Fitting a nanobody to a hydrophobic site on AcmA

A surface rich in leucine and aromatic side chains offers plenty to bury, but a binder has to match its shape while satisfying the backbone groups and charges around it. That was the problem at this site on the aklanonic acid methyl ester cyclase AcmA from Methylophilaceae. All structures and outcomes here were predicted, and none was measured.

Target sequence: MPTMENHKESVRKFYDAIWNNNEKSIIPELLSEDFVFRGSLGLVQRGHKGFAIYMDFVRSALANYRCEIVDMVAEGDKLYARMLYTGVHQGELFGYAPTHGKIKWDGVAVFTFENGKITELWVLGDVQNVIRQLSRYLD

Starting nanobody: EVQLVESGGGLVQPGGSLTLSCAASGFTDDDSVIAWYRQAPGKKRELVAFIGEGGEEVYMDSVKGRFTISRDNAKNSVYLQMNSLRAEDTAVYYCAAAVFFFWFDSWGQGTLVTVSS

In silico complex, binder last:
């Protein structure tokens, strides 16, 4: 029987190992095969392969990309995390050519668990703030 | 193959209005993000507005309250209603489509909007 501590530990490992250290070999351990990632604009990535491709794309656009957990609450099969994202704009992002500027933005990530694995991730990031930062570097 | 065709550009006086249209074809997925970008002479391309599949709208600060993006999924078309136009809105306007929420890999040829007395 999974505990709330187990869910929190899975999410820490998701961000620290998979995103912050690019350890894609951990994906099958943490994510279900039918995993669904729904991003801020409603776009969906499915499965381990789809998520890995999405990760590569984000990293190509943002050098030193980091996901920091600011706060999290777990209850039942859900975990809600407040997130802080940072990176350096090195590739095309939101249609902007690389500005090489540092960007930083907040978001919320909601994880759903089943049988000890993450089956769904729903993310809402402050996209307006990102756009504002990118536009400012062009001025 | 996704294809995007813009229309509706032209010459307009300050304070006037224009509606830009973006006709999209070749989509095989229902999930897409369509955006309007603009590039003024001597400037880098910048985002104007985008609309997600679920109707989420994002605008650059300088056009909020003046521009409205909308989507007609039955026609695979996206519109940009531009009101209270100013000289600084003069630019070539591009329609673009994304596969990922931050990558726009399909672009139209652009439609020119000139705001001048």
């Amino acid at each position: 029987m999974p505990t709330m501590e187990n869910h929190k530990e899975s999410v820490r490992k998701f961000y620290d190992a998979i995103w912050n250290n690019n350890e894609k070999s951990i994906i099958p351990e943490l994510l279900s095969e039918d995993f669904v990632f729904r991003g801020s604009l409603g776009l969906v990535q499915r499965g381990h392969k789809g998520f890995a491709i999405y990760m590569d794309f984000v990293r190509s656009a943002l050098a030193n990309y980091r996901c920091e957990i600011v706060d999290m609450v777990a209850e039942g099969d859900k975990l809600y995390a407040r997130m802080l994202y940072t990176g350096v704009h090195q590739g095309e992002l939101f249609g902007y050519a690389p500005t090489h500027g540092k960007i930083k933005w907040d978001g919320v990530a909601v994880f759903t668990f089943e049988n000890g694995k993450i089956t769904e991730l729903w993310v809402l990031g402050d996209v307006q703030n990102v756009i504002r930062q990118l536009s400012r570097y062009l001025d | 193959e996704v294809q995007l065709v813009e229309s509706g550009g032209g010459l307009v006086q300050p304070g006037g209005s224009l509606t830009l249209s973006c006709a999209a074809s070749g989509f095989t997925d229902d999930d897409s993000v369509i955006a309007w970008y603009r590039q003024a002479p001597g400037k880098k391309r910048e985002l104007v507005a985008f609309i997600g599949e679920g109707g989420e709208e994002v605008y650059m600060d300088s056009v909020k309250g003046r521009f409205t993006i909308s989507r007609d999924n039955a026609k695979n078309s996206v519109y940009l209603q531009m009101n209270s136009l100013r000289a600084e809105d003069t630019a070539v306007y591009y329609c673009a489509a994304a596969v990922f929420f931050f990558w726009f890999d399909s672009w139209g040829q652009g439609t020119l909007v000139t705001v001048s007395s």

Numbering is sequential along each chain, with no antibody scheme. In the starting model, the binder's framework met target Phe94 to Tyr96, its CDR2 lay against target Leu41 and the helix around Gln128, and its aromatic CDR3 reached target Phe57 and Phe94.

The first design combined F50L and G54N in CDR2 and ranked better, becoming the best design so far. Leu50 kept target Leu41 and Phe94 but gave up Val127 and Ile131. Asn54 met target Leu41 and Gly42, where glycine had no steady partner, and binder Glu53 gained a backbone hydrogen bond with that same leucine. The loop may have seated more snugly, though neither mutation can be credited alone.

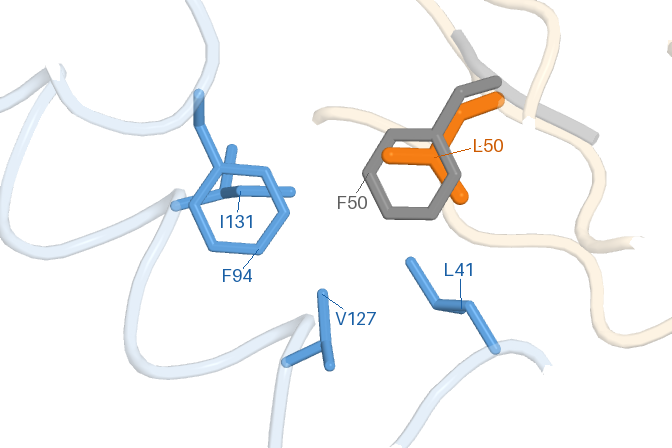
F50L beside target Leu41, Phe94, Val127 and Ile131, with the old side chain gray, the new one orange and the target blue. Dashes in these pictures mark polar contacts in a single prediction; a bond that most other predictions lack is treated as absent in the text.

With V33I in CDR1 and F101G in CDR3, predicted affinity fell sharply. Val33 had touched target Leu41 and Leu43, while Phe101 had covered target Tyr54, Phe57 and Val58. The variant could not be placed reliably, leaving the cause unclear.

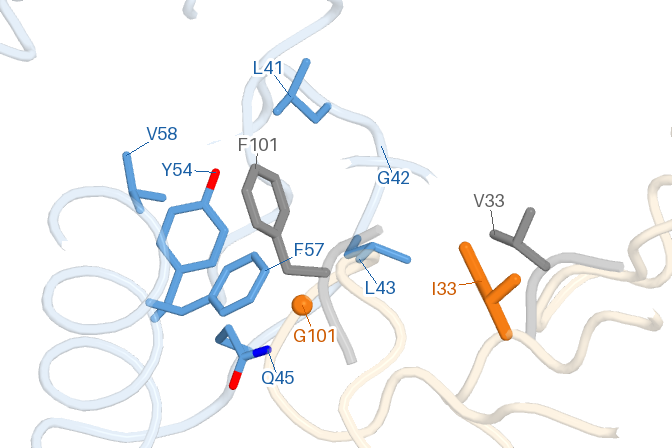
F101G and V33I near target Leu41, Leu43, Tyr54 and Phe57.

V58L in CDR2, with A98I and F104Y in CDR3, came out behind in the prediction. Leu58 lost target Ile131, although Ile98 reached target Phe94 and Tyr104 added Gly95. Elsewhere, binder Arg45 lost its hydrogen bond to target Gly95, and CDR3 shed contacts with target Phe57 and Glu92. The bulkier residues may have shifted the fit.

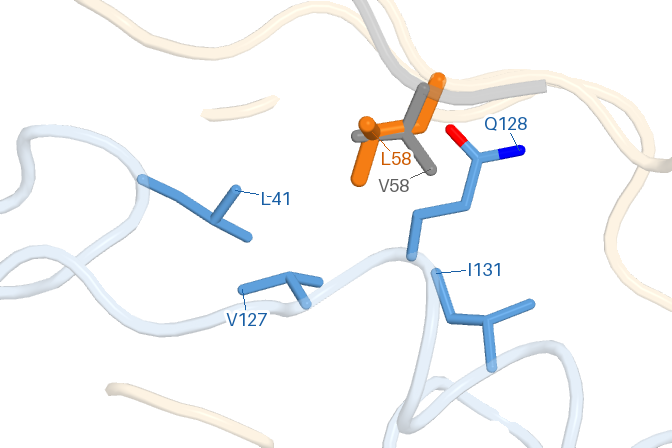
V58L with target Leu41, Val127, Gln128 and Ile131.

Pairing S32D in CDR1 with L50A had a strongly negative predicted effect. Ser32 had only grazed target Leu43, whereas Leu50 had rested on target Leu41 and Phe94. Alanine could have left a cavity, but without a dependable model the new charge remained a suspect too.

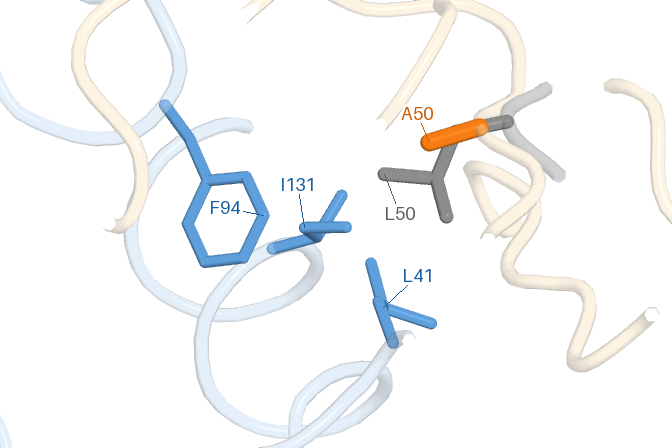
L50A facing target Leu41, Phe94 and Ile131.

A design carrying V33M, V58I and F101G was predicted to bind more tightly, and all three were kept. Met33 held target Leu41 but left Leu43, Ile58 traded target Val127 for Leu41 while retaining Gln128 and Ile131, and Gly101 made almost no contact. Binder Asn54 also gained a backbone hydrogen bond with target Leu41, so a better enclosure of that leucine is a plausible explanation. The ring at binder position 101 was evidently dispensable in this combination.

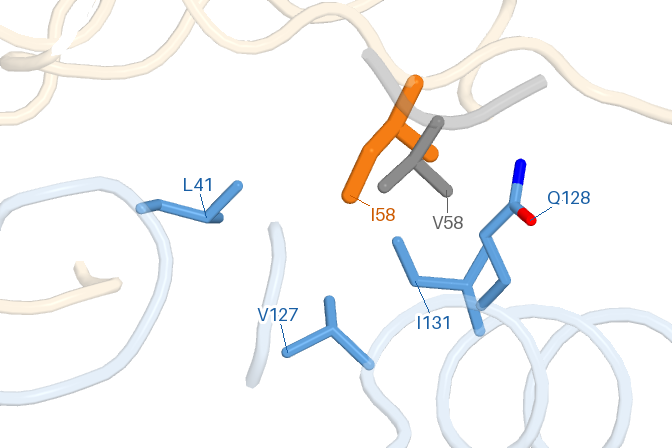
V58I among target Leu41, Val127, Gln128 and Ile131.

Y59H in CDR2, together with W103E and F104R in CDR3, ranked far worse than this new best design. Tyr59 had only brushed target Gln128, but Trp103 had lain on target Phe57, and Phe104 had covered target Phe94 while its backbone bonded to Glu92. No trustworthy complex emerged. Replacing two packed rings with charges probably hurt.

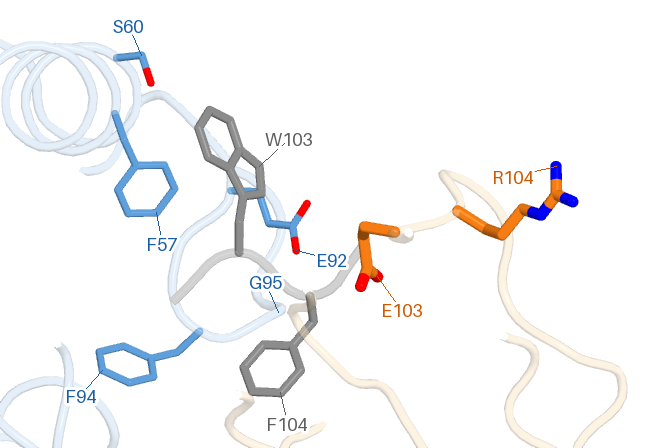
W103E and F104R overlaid on the earlier pose, near target Phe57, Glu92 and Phe94.

Predicted affinity also dropped steeply for E53H, W103E and F104H. The same two rings were removed, along with the CDR2 glutamate beside target Gly42, and the binding mode was again uncertain. Glu103, common to both designs, might have repelled target Glu92, but it was never tried alone.

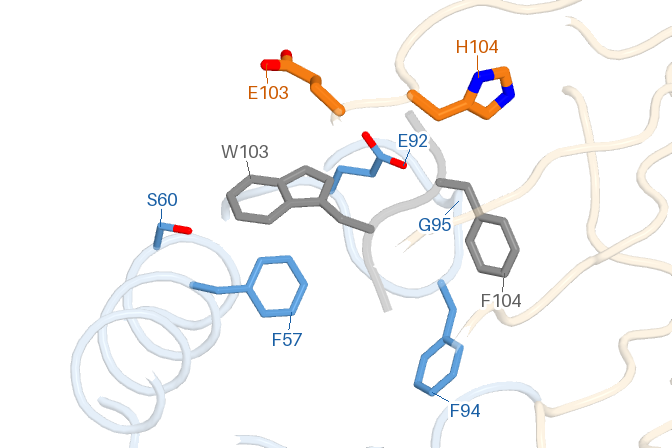
W103E and F104H superimposed on the earlier pose, with target Phe57, Glu92 and Phe94.

E56Y, a single CDR2 mutation, was predicted to bind more weakly. Tyrosine touched target Leu41 as glutamate had, but binder Asn54 lost its backbone bond to that leucine, binder Phe102 slipped off it, and binder Glu53 left target Gly42. The ring may have crowded its neighbours.

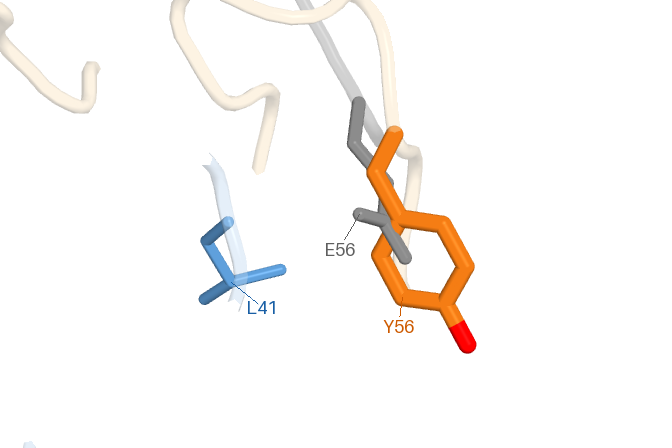
E56Y next to target Leu41.

The reversion L50F, combined with W103N, came out far behind in the prediction. Phe50 regained target Ile131 and Asn103 still touched target Phe57, yet binder Phe100 lost Phe57 and binder Phe102 lost target Leu41. Either mutation could have unsettled CDR3.

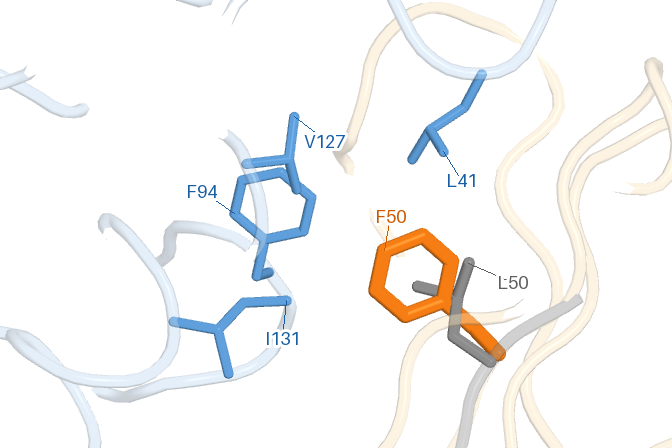
L50F against target Leu41, Phe94, Val127 and Ile131.

For F100M with F104W, both in CDR3, the predicted effect was large and negative. Phe100 had spanned target Gln45, Ile53, Tyr54 and Phe57, and Phe104 had sat on target Phe94. Methionine lacks a flat aromatic face and tryptophan needs more room, but there was no reliable structure to check either idea.

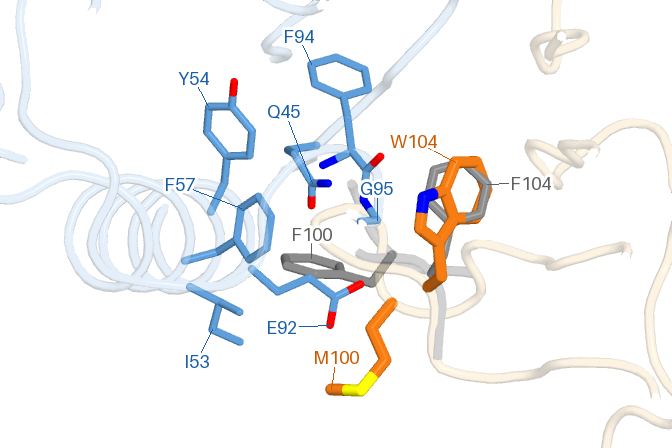
F100M and F104W laid onto the earlier pose, with target Ile53, Tyr54, Phe57 and Phe94.

The CDR2 pair E53D and I58Q ranked much worse. Glu53 had bonded to target Leu41 through its backbone, which aspartate could in principle also do. Ile58 had nestled against target Leu41, Gln128 and Ile131, making a polar amide there the likelier problem, although the variant's placement was unresolved.

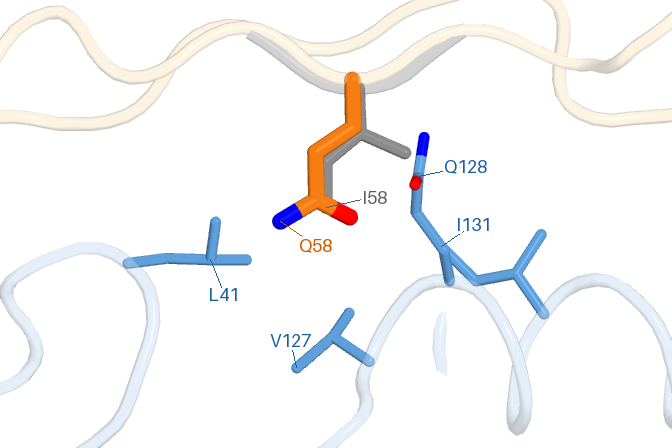
I58Q mapped onto the earlier pose, beside target Leu41, Val127, Gln128 and Ile131.

N54S on its own lowered predicted affinity. Asparagine had fitted against target Leu41 and Gly42 and made a backbone hydrogen bond, while serine lost the bond and scarcely reached either residue. The longer side chain apparently helped hold the CDR2 backbone in place.

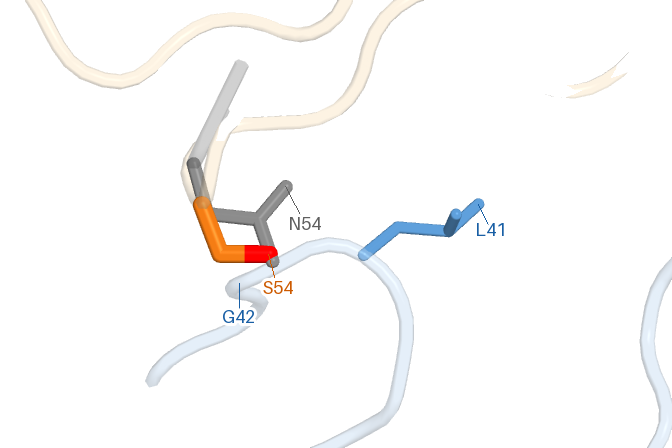
N54S alongside target Leu41 and Gly42.

W103R on its own came out ahead in the prediction and was carried forward. Arginine preserved tryptophan's contact with target Phe57 and added Glu92. Its long side chain can lie along a ring while bringing positive charge near a carboxylate, which may explain the gain, though no salt bridge was modelled.

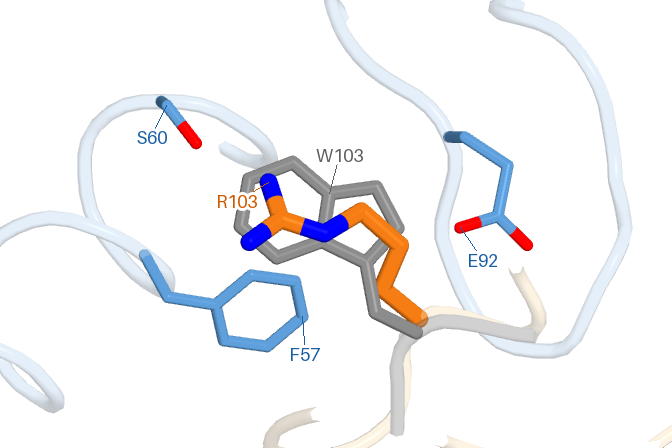
W103R with target Phe57, Ser60 and Glu92.

Adding L50Y, I58S and F104Y gave a design predicted to bind far more weakly. Between them, the original residues had covered target Leu41, Phe94, Val127 and Ile131. Each mutation brought a hydroxyl toward that greasy surface, where shedding water is probably costly, but no convincing complex was available to apportion blame.

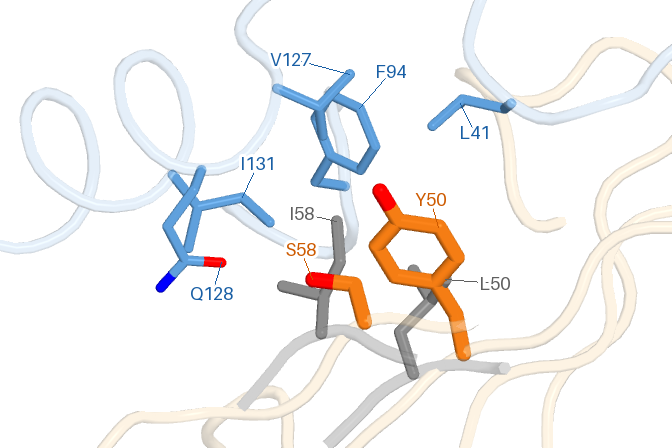
L50Y and I58S placed on the earlier pose, near target Leu41, Phe94, Val127 and Ile131.

F102L in CDR3 ranked worse than the best design so far. Leucine kept the packing and backbone bond with target Phe94 and picked up Leu93, but lost Leu41, Leu43 and Phe57. Binder Asn54, Phe100 and Arg103 lost interactions too, suggesting that the ring had tied neighbouring parts of the interface together.

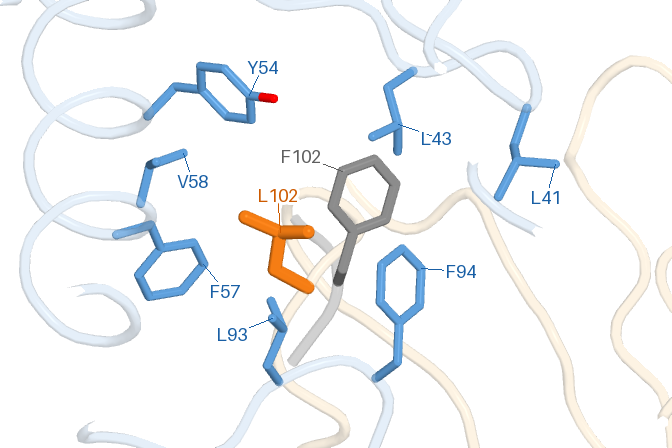
F102L amid target Leu41, Leu43, Phe57, Leu93 and Phe94.

The best design overall carried V33M, F50L, G54N, V58I, F101G and W103R. It ranked far better than the start, with moderate confidence in its predicted interface.

Final sequence: EVQLVESGGGLVQPGGSLTLSCAASGFTDDDSMIAWYRQAPGKKRELVALIGENGEEIYMDSVKGRFTISRDNAKNSVYLQMNSLRAEDTAVYYCAAAVFGFRFDSWGQGTLVTVSS

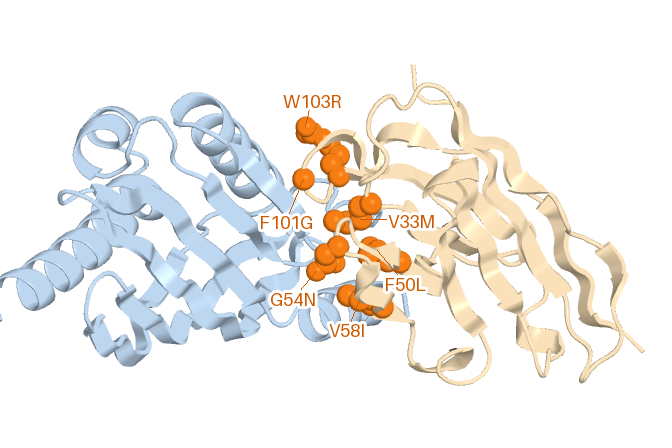
The final complex, with the target pale blue, the binder pale orange and the mutated side chains as orange spheres.

The predictions favored a binder that surrounded target Leu41 with nonpolar side chains, here Met33, Leu50, Ile58 and Phe102, while binder Glu53 and Asn54 paired with its backbone. In CDR3 they favored phenylalanine at 100, 102 and 104 over target Phe57 and Phe94, with arginine at 103 near target Glu92. Framework Tyr37 and Leu47 supplied hydrogen bonds to the target's Phe94 to Tyr96 loop, and binder Asp61 formed a salt bridge with target Arg132. Single mutations argued against serine at binder position 54, tyrosine at 56 and leucine at 102. Less directly, the combined designs argued against tiny or polar residues at 50 and 58, an acid at 103, and replacing the rings at 100 and 104.